# Side-chain replacements in a minibinder designed against MoeA

The target was the molybdopterin biosynthesis protein MoeA from Bacillaceae.

Target sequence: MAIRKGEAHVAGIHLLDPETREYNVTYVRKFLAGQDAVLYPFLKRTQGWMLPKGNPLGIESVGGIAEKGADYANRQKGAGTRILFDLLLKEAGLSADDVNGYDREMFSHLSVAAEVKGNDNAAGLGIFPAARAMGLDFIPVADENYDLLMTKAFFESEKGNWLRSVIQSEAFKAEVAKIGGYAVVENPEPIFF

Starting binder sequence: MKKFDFTIFKDKETGEIYLMYKGDDDYYEEDPEMAALFKVLGKDDKVKVLDNPTLEELKEFFK

The two are predicted to dock like this:
Amino acid sequence: MAIRKGEAHVAGIHLLDPETREYNVTYVRKFLAGQDAVLYPFLKRTQGWMLPKGNPLGIESVGGIAEKGADYANRQKGAGTRILFDLLLKEAGLSADDVNGYDREMFSHLSVAAEVKGNDNAAGLGIFPAARAMGLDFIPVADENYDLLMTKAFFESEKGNWLRSVIQSEAFKAEVAKIGGYAVVENPEPIFF
Amino acid sequence: MKKFDFTIFKDKETGEIYLMYKGDDDYYEEDPEMAALFKVLGKDDKVKVLDNPTLEELKEFFK
Repeated sequence: MAIRKGEAHVAGIHLLDPETREYNVTYVRKFLAGQDAVLYPFLKRTQGWMLPKGNPLGIESVGGIAEKGADYANRQKGAGTRILFDLLLKEAGLSADDVNGYDREMFSHLSVAAEVKGNDNAAGLGIFPAARAMGLDFIPVADENYDLLMTKAFFESEKGNWLRSVIQSEAFKAEVAKIGGYAVVENPEPIFF
Repeated sequence: MKKFDFTIFKDKETGEIYLMYKGDDDYYEEDPEMAALFKVLGKDDKVKVLDNPTLEELKEFFK
């Protein structure tokens, strides 16, 4: 992690801990203890099922992916979306063997969306802008905490104050609203480590 | 041309360089939230922003 190495002032972070179902905090404690890190709540991002227009298979859950035999377009190992999908499988008592296409990996949200666009029997998990770009149906599944990890020195600096003021500005909130599937965190409560 | 997966902003008055990594999204072209942030930051006359630069863009940025 670039902050741990002292190579960066700010880094985006949205790491899901599948044991706690929490984003970010457990990883920061584990890897950055004693480094005066600050976790600043930035955005919430919705992940959801990306489905062919009209949802021809009637998918509403990971159980539906398995039951209906959907051609699932997966993300690569280590992607946050892959971790979320595997968590959903575990929570439903399902495994990779229950999912057609589990081993088929795409390396971006747009490539998953493109795969779904081309096949009425397909499904994927991803973000609203990717689904919109391909004209897909989108069913919300979970919110992702997208945070900014900062050094304490940067957080307290004049430039850190300026960055935070831009994030809370009406101009930035307006740009975020245009994207869809994102929301600026209101009244952010930074966490100091 | 290969693009680097980071963002640099430079304070125009002091020349200070700030480095930001954008999390672990696989392909920067799919980061609309960061594009939105840098669009708003780039309108500020106090900083120069270079997002996901090529080597050529880095050379020009540091001239």

All structures and outcomes were computational predictions, with effects judged from interface scores rather than by experiment.

## The first helix and the preceding loop

Trial 1 introduced M34G+L41E into the binder's first helix, where M34 packed against target F42 and Y146, and L41 against target W162, L163 and V166. The variant was inferior by the score, and the starting sequence remained the working design. No reliable binding pose emerged. Glycine removes a side chain and tends to weaken helices, while glutamate brings charge to a nonpolar patch, so either could have been responsible.

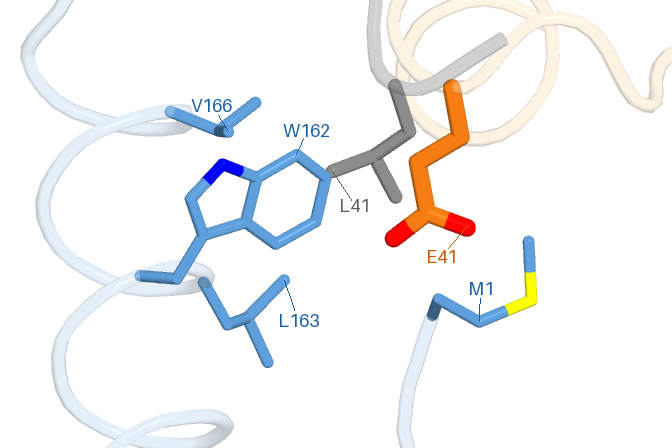
L41E is shown with target M1, W162, L163 and V166, the old side chain in gray, the new one in orange and target residues in blue. Dashes in these pictures mark polar contacts in a single prediction; the text follows the consensus of the predictions, so the two can differ.

Trial 2 tested E29F at a binder loop residue with no consistent target contact. The modelled interface deteriorated, and the replacement was dropped. The binder could no longer be placed with confidence, which the original contacts did not explain.

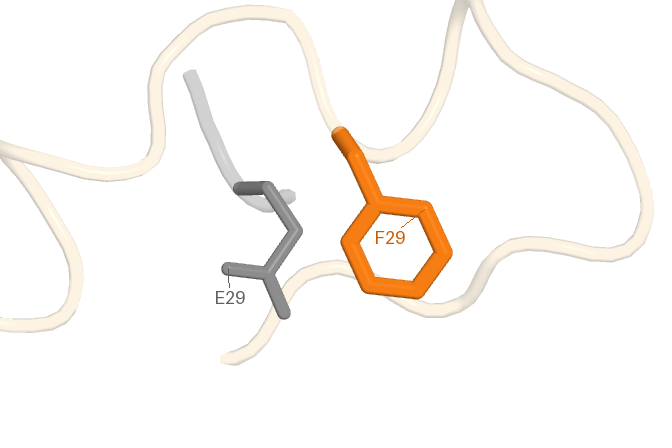
E29F is shown with no target residue near enough to be drawn.

## The binder's first two strands

Trial 3 combined M20I+F62E. Binder M20, in the second strand, rested on target V10, whereas F62, in the second helix, had no lasting contact. Superior by the score, this variant became the working design. I20 still met V10 and E62 made no steady contact. Binder F9 gained packing on target W162, although binder Y18 and L19 lost contacts with target H9. Isoleucine's preference for strands may have helped, but the two replacements were not separated.

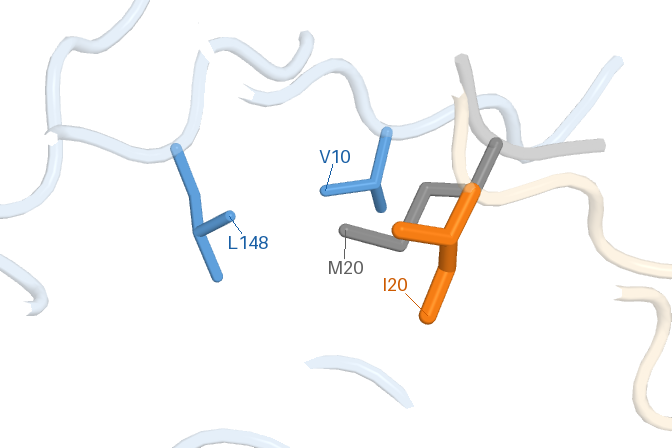
M20I is shown with target V10 and L148.

In trial 4, I20E replaced the binder isoleucine lying against target V10. The result was inferior by the score, so I20 stayed. No dependable pose was found, probably because burying a carboxylate against valine costs hydration without supplying a polar partner.

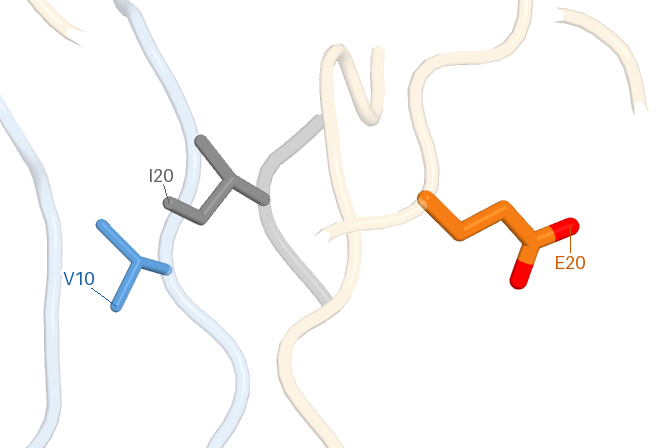
I20E is shown with target V10, the variant overlaid on the earlier design's pose.

Trial 5 made D11W in the binder's first strand, where aspartate packed against target K159 and formed a salt bridge with it. The modelled interface improved greatly, and W11 entered the working design. The tryptophan lay against target E158, K159 and W162. Binder E16 took over the salt bridge and binder F9 reached target F154, though binder L37 and L41 lost some packing. The broad indole ring probably covered more nonpolar surface while a neighbor still satisfied the lysine's charge.

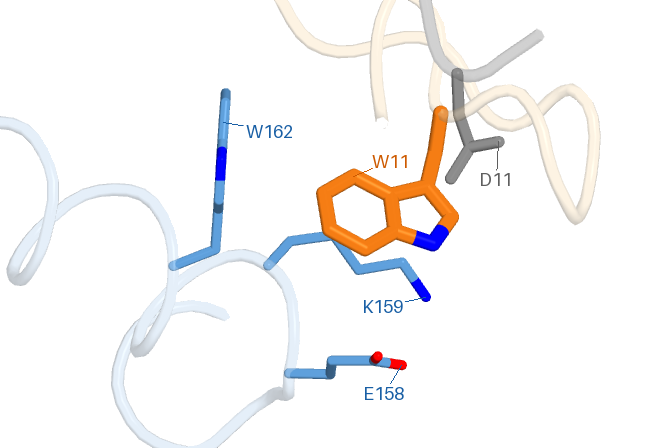
D11W is shown with target E158, K159 and W162.

## The helix face and the surroundings of target K159

Trial 6 examined L41F, at a binder leucine then touching target W162 and V166. This variant was far inferior by the score and was discarded. Phenylalanine kept both partners and added target L163, so the contacts alone did not explain the loss. A rigid ring may have fitted the space poorly.

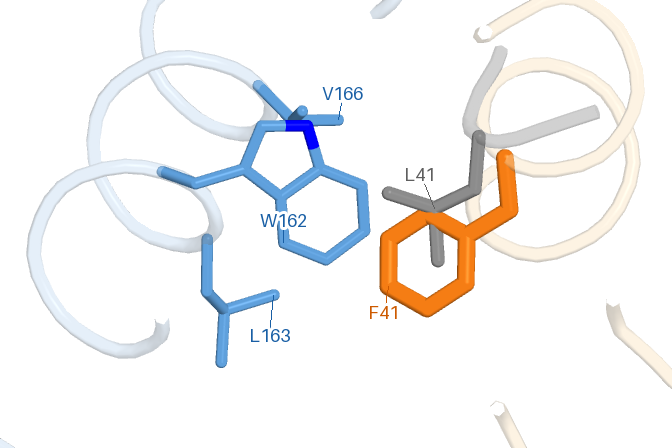
L41F is shown with target W162, L163 and V166.

Trial 7 placed E33I+L37W in the binder helix. E33 packed on target L43, Y146 and Y182, hydrogen-bonding to both tyrosines, and L37 touched target F172. The modelled interface deteriorated sharply, and neither replacement was kept. I33 met target L43, V176, I179 and Y182 but made neither hydrogen bond, while W37 contacted target F42, L163, I167 and F172. Binder G23 also lost its backbone hydrogen bond to target Y146. Unpaired tyrosine hydroxyls, crowding by the indole, or both may have outweighed the added packing.

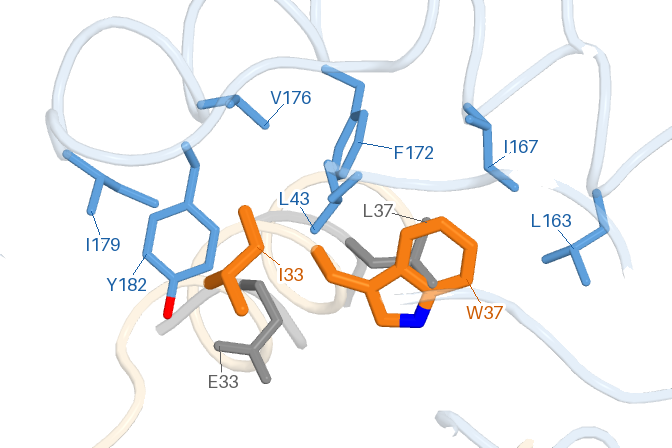
E33I+L37W is shown with target L43, L163, I167, F172, V176, I179 and Y182.

Trial 8 paired T14E+E62L. Binder T14, in a loop, only grazed target K159, and E62 by then rested on target M1. The pair proved far inferior by the score and was set aside. E14 formed a salt bridge with K159, but L62 had no steady contact, and binder W11 and K46 lost packing on target E158 and W162, respectively. Since binder E16 already paired with K159, another carboxylate may have offered little.

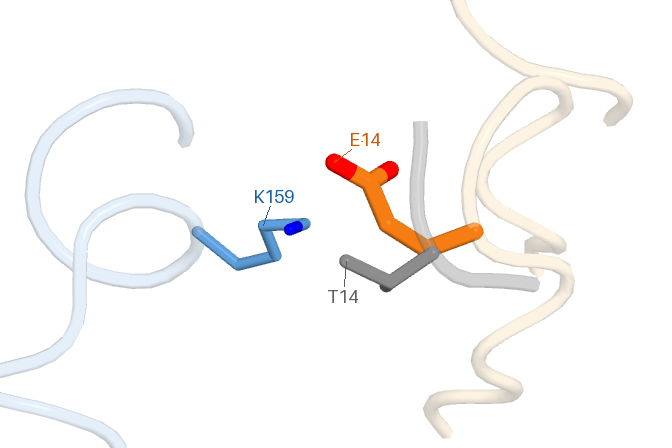
T14E is shown with target K159.

In trial 9, Y28A+L37A shortened binder Y28, a loop residue against target F107, and binder L37, against target F172. A large deterioration of the modelled interface followed, leaving the working design unchanged. The pose became uncertain, plausibly because alanine was too short to cover either aromatic ring.

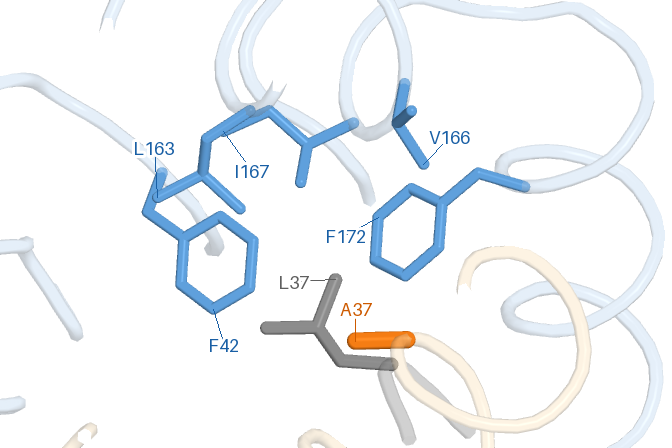
L37A is shown with target F42, L163, V166, I167 and F172.

## The strands and their flanking contacts

Trial 10 applied F9L+I20V to the binder strands, where F9 packed on target F154 and W162, and I20 on target V10. By the score the variant was much inferior, and it was not retained. V20 still touched V10, but L9 held neither aromatic partner and binder W11 lost target E158. Binder L37 and L41 regained some packing. Loss of the ring was a plausible cause, though the smaller valine could have contributed.

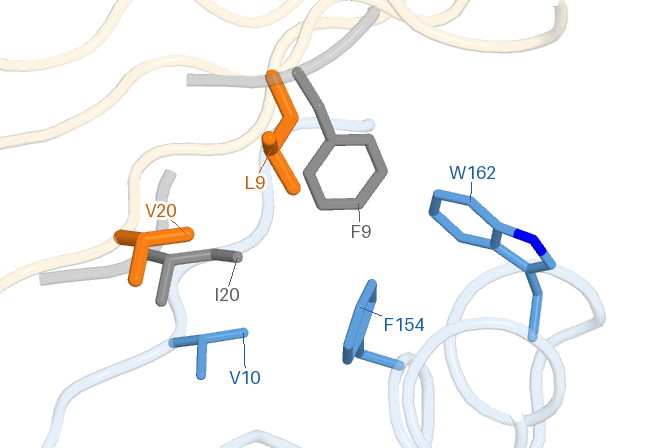
F9L+I20V is shown with target V10, F154 and W162.

Trial 11 altered a binder loop with D24E+D26N. D24 brushed target H14, and D26 formed a salt bridge with target R75. The modelled interface was essentially unchanged, and the working design stood. E24 remained marginal, while neutral N26 only skimmed target R75, S108 and H109. The salt bridge apparently contributed little, as is common for exposed ion pairs.

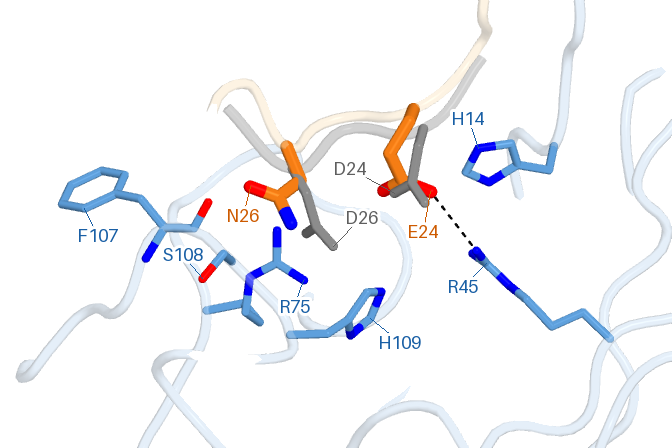
D24E+D26N is shown with target H14, R45, R75, F107, S108 and H109.

Trial 12 combined L37K+V47I. Binder L37 lay against target F172, and V47, in the third strand, against target W162. The modelled interface deteriorated markedly, so both original residues stayed. No convincing pose remained. A charge in nonpolar surroundings seemed a likelier cause than isoleucine's extra carbon, but neither was tested alone.

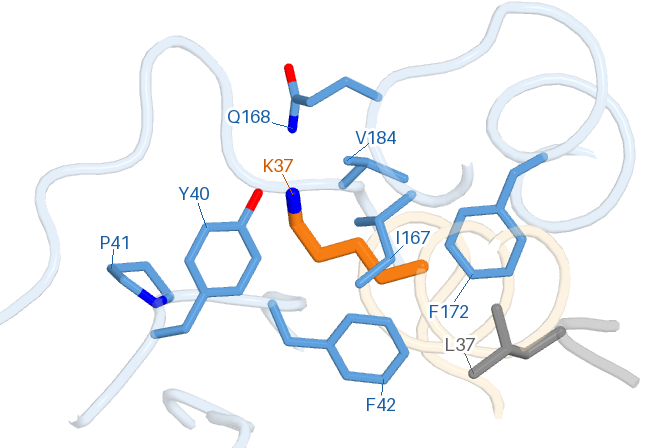
L37K is shown on the earlier design's pose with target Y40, P41, F42, I167, Q168, F172 and V184.

Trial 13 introduced E16K+K59Q. Binder E16, in the second strand, held the salt bridge to target K159, while K59, in the second helix, had no regular partner. The variant was inferior by the score and was left behind. Neither new residue contacted the target steadily, although binder F6 and L58 gained packing on target I3. Reversing the charge beside K159 probably explained the decline.

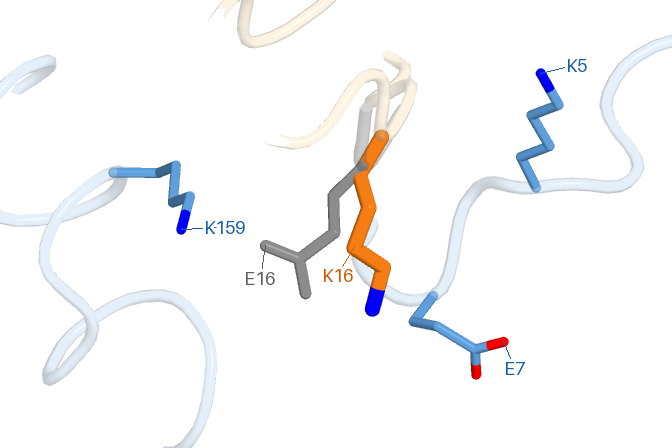
E16K is shown with target K5, E7 and K159.

Trial 14 made I17L+L19Q in the binder's second strand. I17 lightly touched target I3 and E7; L19 packed on target I3 and H9 and bonded backbone to backbone with target V10. The variant was about equal by the score and was not adopted. L17 had no steady contact, and Q19 lost the packing but kept the backbone hydrogen bond. Strand pairing therefore seemed more important here than side-chain identity.

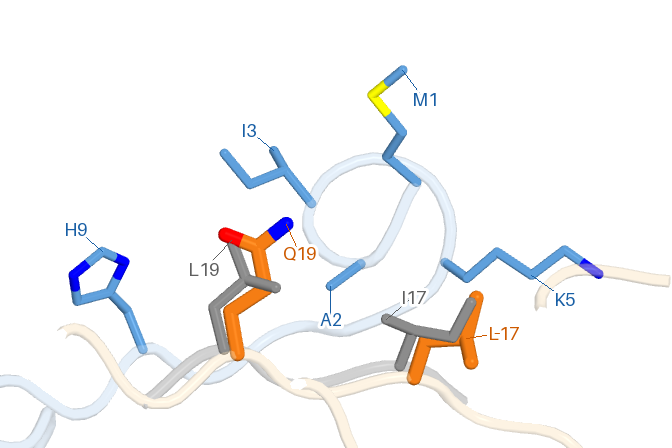
I17L+L19Q is shown with target M1, A2, I3, K5 and H9.

Trial 15 tested F9I+E62L, with binder F9 against target F154 and W162, and binder E62 against target M1. The modelled interface deteriorated substantially, and the pair was rejected. I9 retained only W162, L62 lost M1, and binder W11 again lost target E158, despite new hydrogen bonds along the second strand. The result echoed trial 10 in suggesting a need for the ring, but E62L had also appeared in trial 8 and could have shared responsibility.

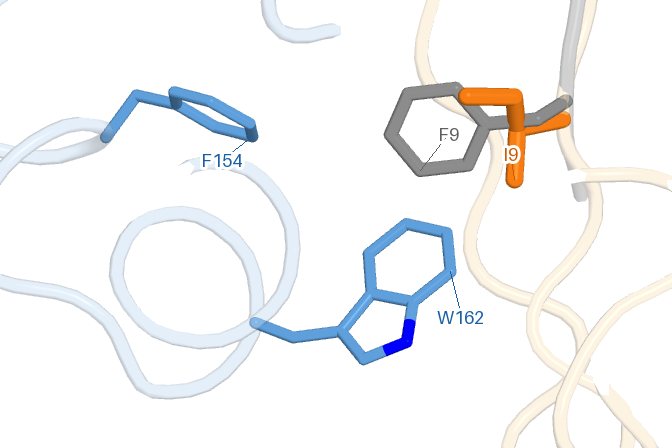
F9I is shown with target F154 and W162.

## The helix and its neighboring strand and loops

Trial 16 joined D5N+L41M. Binder D5, in a loop, had no persistent contact, and L41 packed on target W162 and V166. The modelled interface improved, and both replacements passed into the working design. N5 remained without a partner and M41 touched only W162, but binder L37 recovered target F42 and L163. Some contacts were lost, including the backbone hydrogen bond from binder G23 to target Y146. Flexible methionine may have let the helix settle where phenylalanine had not, although D5N could also have helped.

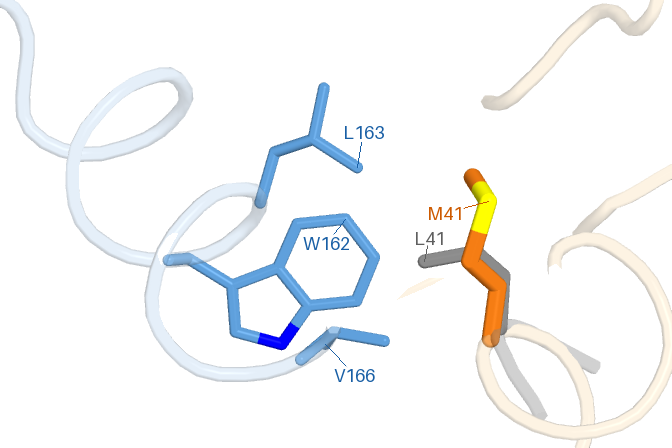
L41M is shown with target W162, L163 and V166.

In trial 17, L19V+M34F changed binder L19, whose backbone paired with target V10, and binder M34, which packed on target F42. The modelled interface neither improved nor deteriorated appreciably, so the working design was retained. V19 added packing on target A8 and backbone bonding to target H9, while F34 reached target Y146 and L148 as well as F42. Both seemed tolerated, but the contacts did not explain why no gain followed.

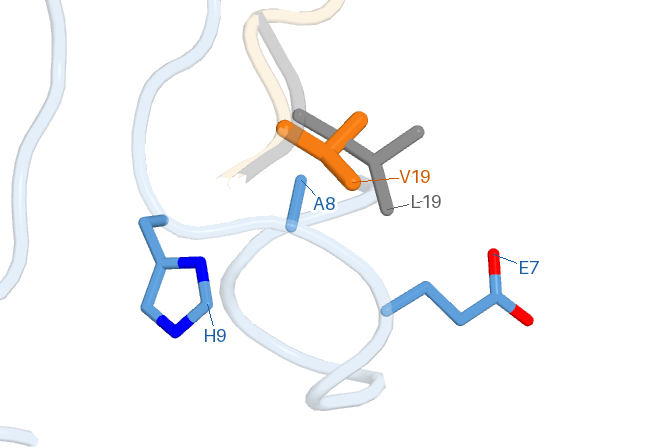
L19V is shown with target E7, A8 and H9.

Trial 18 combined I17V+E29F. Binder I17 grazed target E7, while E29 now packed on target S108 and hydrogen-bonded to the backbone of target H109. The variant was inferior by the score and was not carried forward. V17 merely brushed target H9, and F29 had no steady contact. Phenylalanine cannot supply that hydrogen bond, though E29F had also been unfavorable in trial 2, when no such bond was evident.

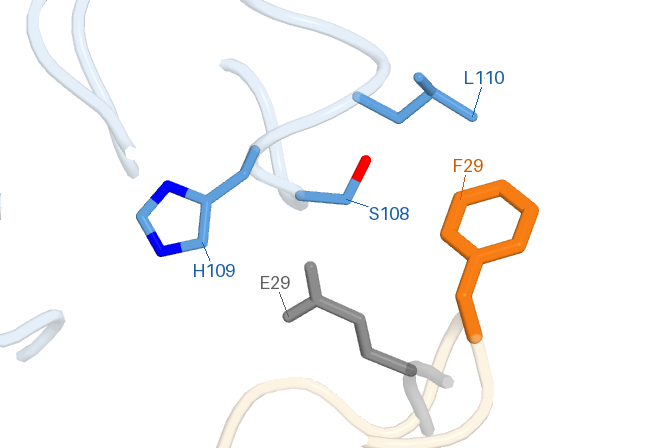
E29F is shown with target S108, H109 and L110.

## The interface as a whole

The best design came from trial 16 and carried D5N+D11W+M20I+L41M+F62E. It was far superior by the score to the starting design, and its interface was predicted with confidence.

Final binder sequence: MKKFNFTIFKWKETGEIYLIYKGDDDYYEEDPEMAALFKVMGKDDKVKVLDNPTLEELKEFEK

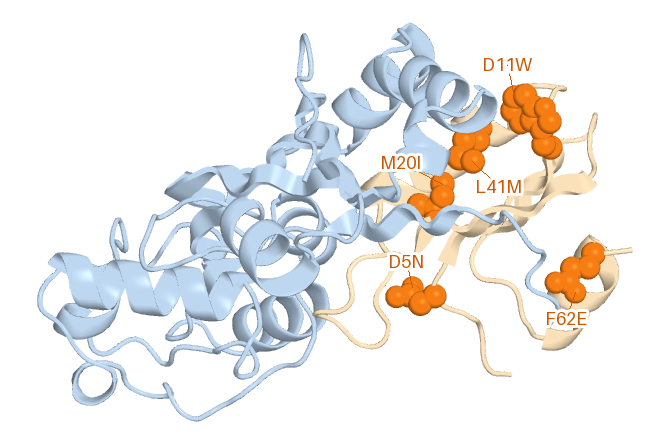
The final complex is shown with the target in pale blue, the binder in pale orange and side chains differing from the start as orange spheres.

The predictions favored a binder strand whose backbone paired with target V10 and G12 through positions 19 and 21, with nonpolar I20 against target V10 and L163. Beside it, they favored aromatic rings at binder positions 9 and 11, covering target F154, E158, K159 and W162, and an acid at position 16 for target K159. D11W was the only gain traced to a single replacement.

On the binder helix, the preferred pattern was nonpolar M34, L37, V40 and M41 against target F42, W162, L163, V166 and F172, with E33 hydrogen-bonding to target Y146 and Y182. Binder positions 17, 19, 24, 26 and 34 appeared to allow some variation.

The predictions argued against glutamate at binder position 20 and phenylalanine at 29 or 41. Less certainly, because these came in paired replacements, they disfavored charge at 37 or 41, alanine or tryptophan at 37, glycine at 34, lysine at 16, leucine at 62, and loss of the ring at 9 or the hydrogen bonds at 33.